The target is a DUF6516 family protein from Rummeliibacillus.

Target sequence: MNVVQQQRISEIQRLFEENLDVFDRKNPLMVKIKAKGISKVVATLPLINHPKYSATILNISETLDDDGEITSYHYGWELSQEVEKLSKQRRHITAYGNEDHSGPPMFEKDQYHHHHIPYDPAKRQHTNVKNLETVIEILKKYIVEGKIYNQSHLF

Starting minibinder: SSIRKILNRNGVSEEEISRYEAILKRLAEDTGGELSPFIRRLLIEEATYLSRKIAEALERAARQ

Predicted structure:
Amino acid sequence: MNVVQQQRISEIQRLFEENLDVFDRKNPLMVKIKAKGISKVVATLPLINHPKYSATILNISETLDDDGEITSYHYGWELSQEVEKLSKQRRHITAYGNEDHSGPPMFEKDQYHHHHIPYDPAKRQHTNVKNLETVIEILKKYIVEGKIYNQSHLF
Amino acid sequence: SSIRKILNRNGVSEEEISRYEAILKRLAEDTGGELSPFIRRLLIEEATYLSRKIAEALERAARQ
Repeated sequence: MNVVQQQRISEIQRLFEENLDVFDRKNPLMVKIKAKGISKVVATLPLINHPKYSATILNISETLDDDGEITSYHYGWELSQEVEKLSKQRRHITAYGNEDHSGPPMFEKDQYHHHHIPYDPAKRQHTNVKNLETVIEILKKYIVEGKIYNQSHLF
Repeated sequence: SSIRKILNRNGVSEEEISRYEAILKRLAEDTGGELSPFIRRLLIEEATYLSRKIAEALERAARQ
């Protein structure tokens, strides 16, 4: 684990500790934050129960350059593994990422920021949501207000 | 084996036993400090609570 990965792990830990109105402090077993290879940080953060979806998690994957800038990311809102087992399949509610799945990376352009539609992982919408902090604020609206995800919600 | 049944009959659910075992495993596996001090503290607090609940259940069973 290198210095930029260590710094990002510490920042994600801080975001968890500062947002306990969204993250479930009563489920510390679900918290995983670690380096992956030489350039990635991956995390799973449990969310407080949603009135419809019950236990959900935020899955985080970030690729860092040598300066610690995030070059690619994926932030997924998902059913917890326990709830998924009861439903007999993994359920992605939505996700935000900049990964290009159709060809060579377009790292010089921002056109691949997109929002995944639930129950159809091939469907994507363009979004201006580009960072973890904004994703946390969006999730706070769903979790605290009890809103059901709707594909017409534009963030 | 039969200890789990004794615990279940004395107010400690199978979920609570499994959770206790999982916490102890997670703390034992944390050799590189990947748990933040905050998360580690939350795990220890839950383990302490469950340990006391288990001890009370076993004492209750011994009085039966």

All structures and outcomes here are computed, and none has been measured.

Q: In the binder's loop, Glu34 grazes target Gln13 and Ile33; in its third helix, Leu43 rests against target Pro28 and Leu29. What does changing Glu34 to Ser and Leu43 to Gln do?

A: The pair is predicted to be deleterious, with no reliable binding pose. Polar glutamine may suit that nonpolar patch poorly, though neither replacement is tested alone.

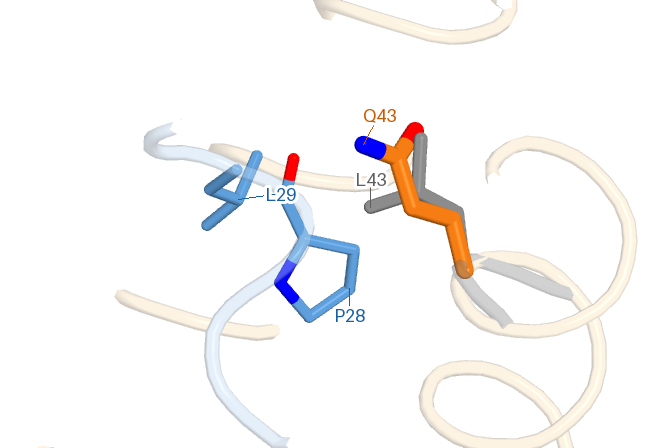
Binder Leu43 to Gln near target Pro28 and Leu29, with the old side chain gray, the new one orange and target residues blue. Only one of the repeated predictions is pictured each time, with dashes for its possible hydrogen bonds; the description keeps to bonds found in a majority of the models.

Q: Binder Ser36, also in the loop, touches target Gln13. How does Ser36 to Ile fare together with Glu34 to Asp?

A: This mutant is computed to be unfavorable and cannot be placed confidently. The branched isoleucine or shorter acid may disturb the loop.

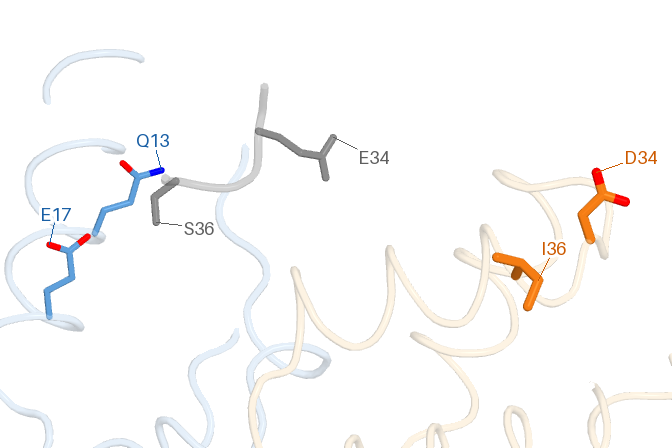
Binder Ser36 to Ile and Glu34 to Asp, overlaid on the earlier pose near target Gln13 and Glu17.

Q: What about binder Ser36 to Ala, beside target Gln13, with Leu43 to Trp, against target Pro28 and Leu29?

A: The combination is predicted to be deleterious, its pose uncertain. Tryptophan may be too bulky, or the lost serine hydroxyl may matter.

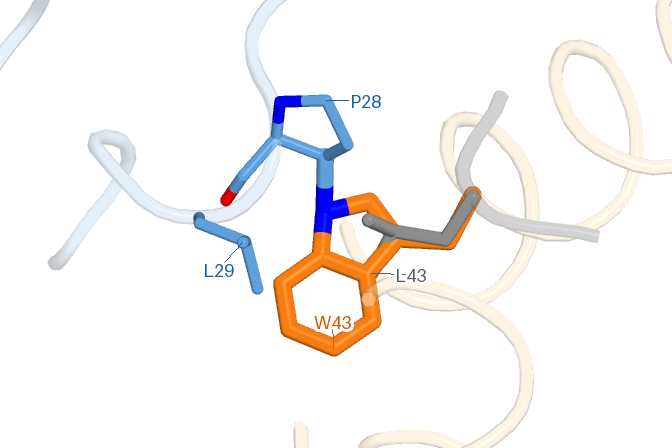
Binder Leu43 to Trp near target Pro28 and Leu29.

Q: Arg19, in the binder's second helix, only brushes target Leu29. What follows from Arg19 to Tyr?

A: The replacement is computed to be unfavorable. No dependable pose emerges, and so faint an original contact does not explain why.

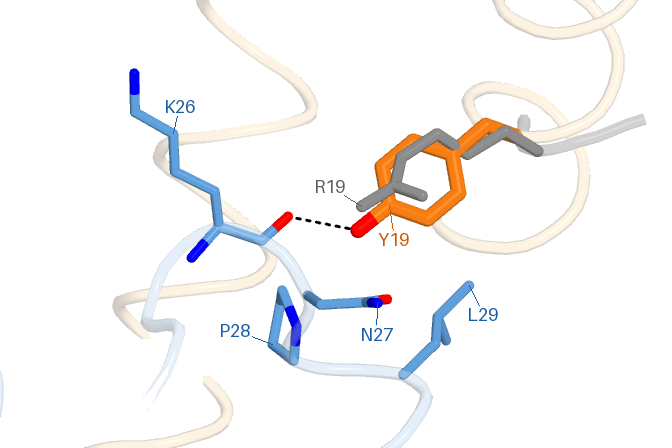
Binder Arg19 to Tyr near target Lys26 to Leu29.

Q: Leu42, in the binder's third helix, lies against target Arg25 and Pro28. How does Leu42 to Met compare?

A: It is predicted to be deleterious, leaving the pose unresolved. Both residues are hydrophobic, so leucine's branched shape may be what fits.

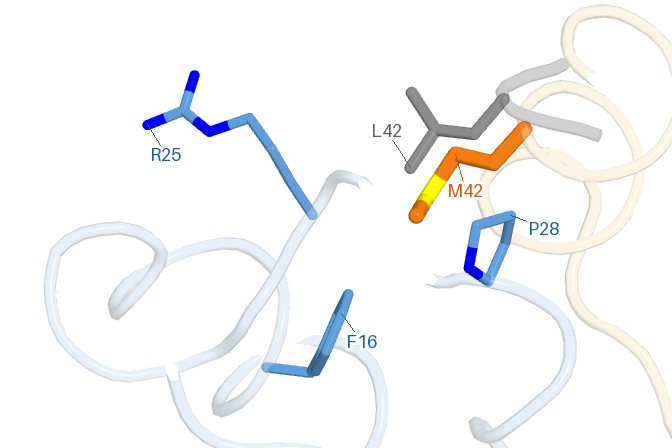
Binder Leu42 to Met near target Phe16, Arg25 and Pro28.

Q: Ala22, in the binder's second helix, contacts target Leu29. What is the effect of Ala22 to Lys?

A: This is predicted to be neutral, so the starting design remains the running best. Lysine still touches target Leu29, probably through its hydrocarbon stem.

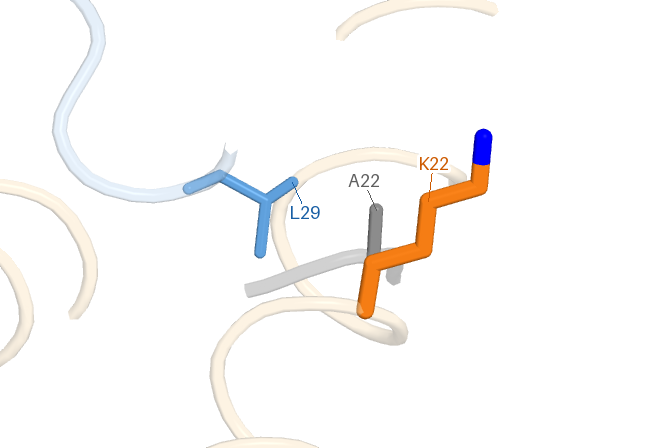
Binder Ala22 to Lys beside target Leu29.

Q: Binder Leu43 covers target Pro28 and Leu29, while Tyr49, further along the helix, makes no lasting contact. What do Leu43 to Met and Tyr49 to Arg do?

A: The pair is computed to be strongly favorable and becomes the running best. Met43 keeps both contacts, and Arg49 leans on target Lys26 despite their like charges. The pose shifts: binder Arg41 forms a salt bridge with target Glu17, Ile23 reaches target Pro28, and Phe38 reaches target Gln13. Binder Ala22 leaves target Leu29, and binder Arg26 loses its hydrogen bonds to the target backbone. The new seating may explain the gain, but neither replacement can be credited alone.

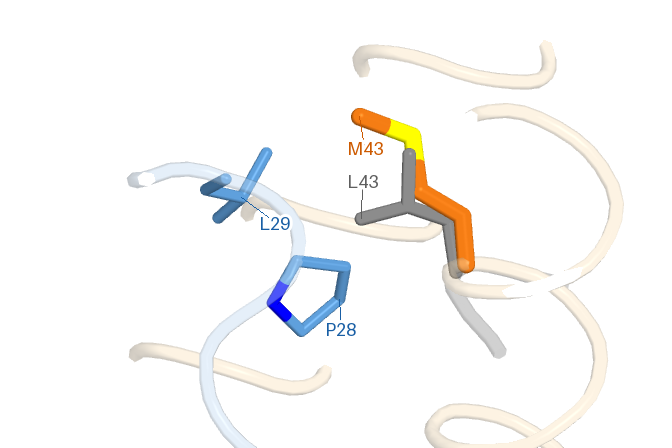
Binder Leu43 to Met against target Pro28 and Leu29.

Q: Binder Arg19 now hydrogen-bonds to the backbone of target Lys26. How does Arg19 to Tyr fare in this setting?

A: It is predicted to be strongly deleterious. Tyrosine keeps the bond and touches target Leu29, but contacts elsewhere rearrange, and binder Arg41 loses its salt bridge to target Glu17. The rigid ring may seat the binder less well.

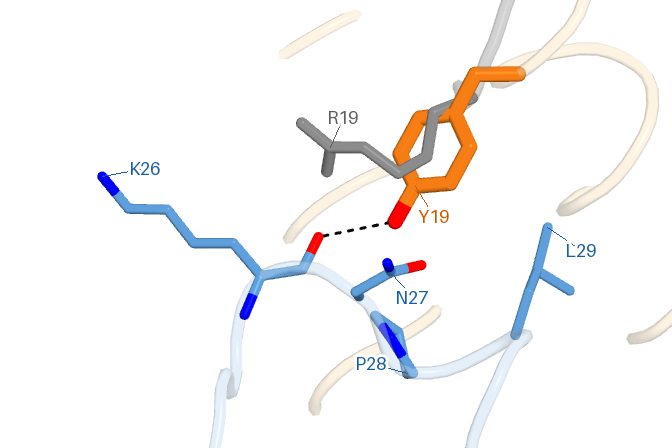
Binder Arg19 to Tyr beside target Lys26 to Leu29.

Q: Phe38, in the binder's third helix, nestles among target Gln13, Phe16, Glu17 and Ile33, and binder Met43 covers target Pro28 and Leu29. What happens with Phe38 to Gln and Met43 to Arg?

A: The mutant is computed to be highly unfavorable, without a credible pose. Making both hydrophobic residues polar probably undermines their packing.

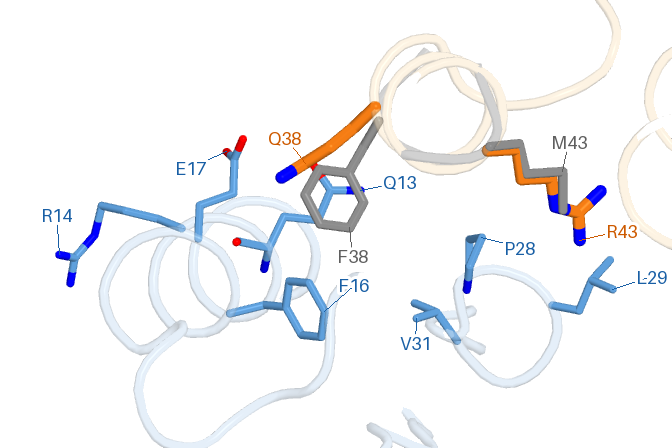
Binder Phe38 to Gln and Met43 to Arg, overlaid on the earlier pose near target Phe16, Glu17, Pro28 and Leu29.

Q: Leu7, in the binder's first helix, has no regular target contact, while binder Arg19 bonds to the backbone of target Lys26. What about Leu7 to Ala with Arg19 to Lys?

A: Together they are predicted to be beneficial, and both join the running best. Lys19 keeps the hydrogen bond and Ala7 stays clear of the target, so the contacts leave the gain unexplained.

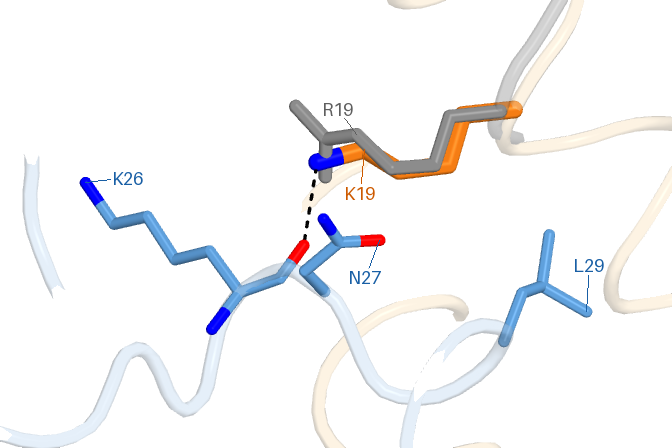
Binder Arg19 to Lys near target Lys26, Asn27 and Leu29.

Q: Next to binder Phe38 and its site around target Phe16, binder Ile39 touches target Val31. How do Phe38 to Gln and Ile39 to Trp fare?

A: They are predicted to be markedly deleterious, with no trustworthy pose. Losing the phenyl ring, crowding target Val31, or both could be responsible.

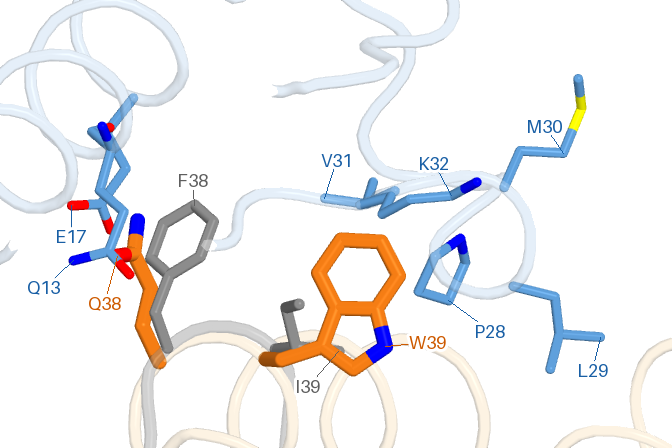
Binder Phe38 to Gln and Ile39 to Trp, overlaid on the earlier pose near target Gln13, Glu17 and Val31.

Q: In the binder's third helix, Glu45 has no consistent contact, and Glu46 rests on target Lys26 and Pro28. What results from Glu45 to Lys and Glu46 to Lys?

A: The double charge reversal is computed to be very unfavorable, and the pose becomes uncertain. Repulsion from target Arg25 and Lys26 is a plausible cause.

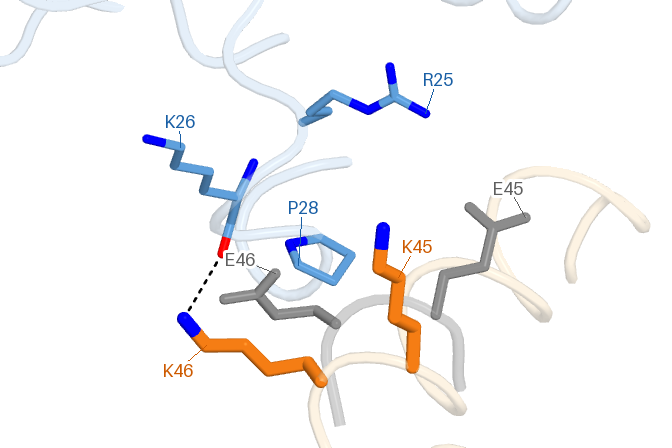
Binder Glu45 to Lys and Glu46 to Lys near target Arg25, Lys26 and Pro28.

Q: Binder Phe38 fills the site around target Phe16, and binder Arg41 pairs with target Glu17. What do Phe38 to Thr and Arg41 to Val do?

A: The mutant is predicted to be strongly deleterious. Thr38 hydrogen-bonds to target Glu17 but gives up the ring's other contacts, and Val41 makes no stable contact. Despite added packing by binder Ile39 and Leu42, the new bond apparently cannot make up for the ring and salt bridge.

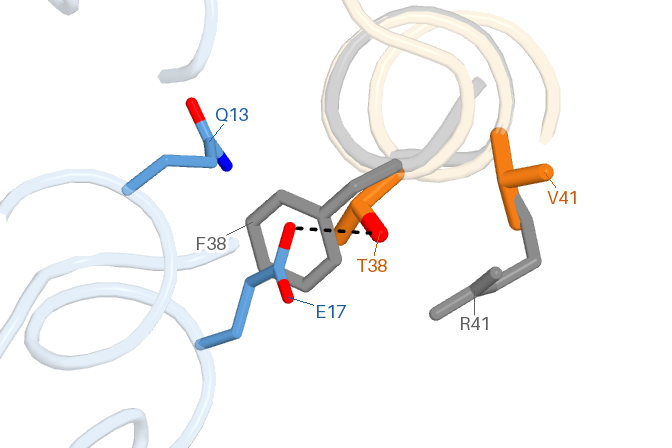
Binder Phe38 to Thr and Arg41 to Val near target Gln13 and Glu17, with the old binder overlaid on the new pose.

Q: Arg26, in the binder's second helix, lies against target Leu29. What if Arg26 to Lys accompanies Phe38 to Ile, at the site around target Phe16?

A: This is computed to be unfavorable. The new lysine only skims target Leu29, and Ile38 keeps target Phe16 and Glu17 but misses Gln13 and Ile33. Both smaller side chains may cover too little surface.

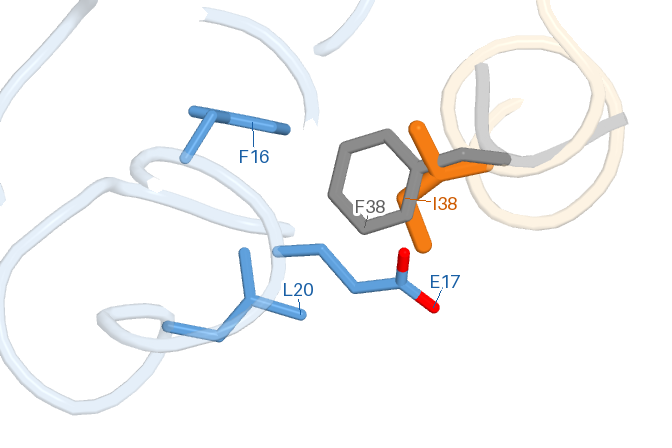
Binder Phe38 to Ile near target Phe16, Glu17 and Leu20, with the old binder overlaid on the new pose.

Q: Binder Ile39 makes a nonpolar contact with target Val31. What is the effect of Ile39 to Asn?

A: The replacement is predicted to be beneficial and enters the running best. Asn39 hydrogen-bonds to the backbone of target Val31, suggesting that an available backbone group there rewards a compact polar partner.

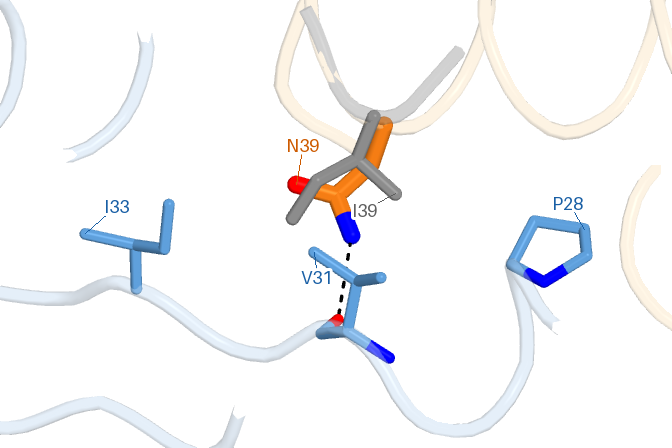
Binder Ile39 to Asn near target Pro28, Val31 and Ile33.

Q: Binder Phe38 still touches target Gln13, Phe16, Glu17 and Ile33. How does Phe38 to Leu fare on its own?

A: It is computed to be sharply unfavorable. Leu38 gains a backbone hydrogen bond to target Gln13 but no longer reaches Ile33, and binder Leu42 slips from target Val31 toward Arg25. The site seems to need the ring's size and shape as well as its hydrophobicity.

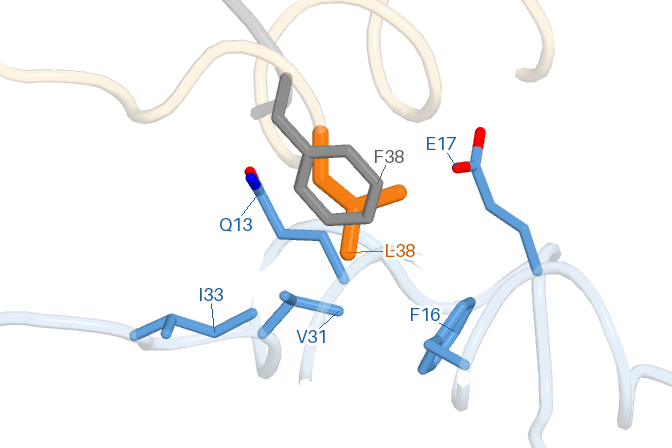
Binder Phe38 to Leu among target Gln13, Phe16, Glu17, Val31 and Ile33.

Q: Binder Lys19 bonds to the backbone of target Lys26, and binder Glu46 contacts target Lys26 and Pro28. What about Lys19 to Pro with Glu46 to Asn?

A: The pair is predicted to be severely deleterious, yielding no convincing pose. Proline cannot donate that bond and may bend the helix, while asparagine removes a negative charge near a basic patch.

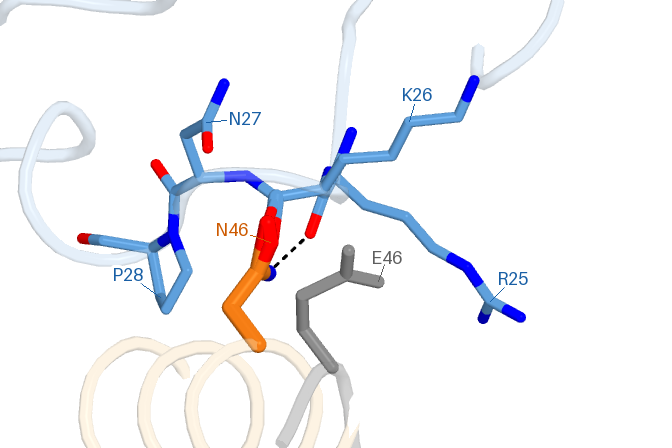
Binder Glu46 to Asn near target Arg25 to Pro28.

The best design overall carries Leu7 to Ala, Arg19 to Lys, Ile39 to Asn, Leu43 to Met and Tyr49 to Arg. Relative to the start it is computed to be strongly favorable, with a confidently modelled interface.

Final sequence: SSIRKIANRNGVSEEEISKYEAILKRLAEDTGGELSPFNRRLMIEEATRLSRKIAEALERAARQ

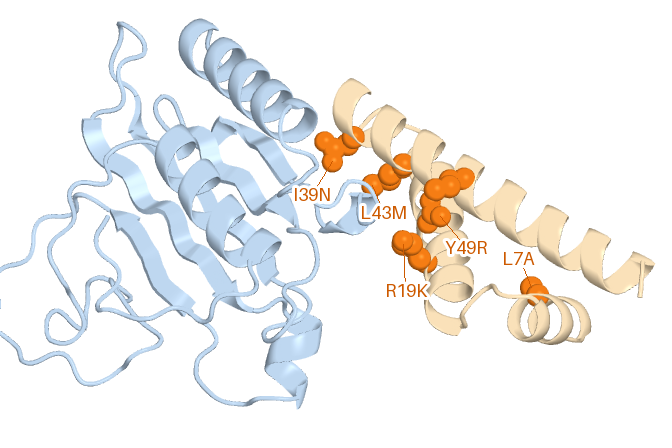
The final complex, with the target pale blue, the binder pale orange and the changed side chains as orange spheres.

For this target, the predictions favor an aromatic ring at binder position 38, where Phe spans target Gln13, Phe16, Glu17 and Ile33. They also favor medium-sized hydrophobic residues: binder Leu42 against target Phe16 and Val31, and binder Ile23 and Met43 over target Pro28 and Leu29.

Around this core, binder Asn39 and Lys19 supply hydrogen bonds to the target backbone at Val31 and Lys26, respectively. Binder Arg41 and Glu45 form salt bridges with target Glu17 and Arg25, binder Glu46 and Arg49 flank target Lys26, and binder Arg26 rests on target Leu29.

The predictions disfavor Leu at binder position 38, Met at 42 and Tyr at 19. Evidence from paired replacements also argues, less firmly, against other small or polar residues at 38, Trp at 39, polar or very bulky residues at 43, and removing the acids at 45 and 46.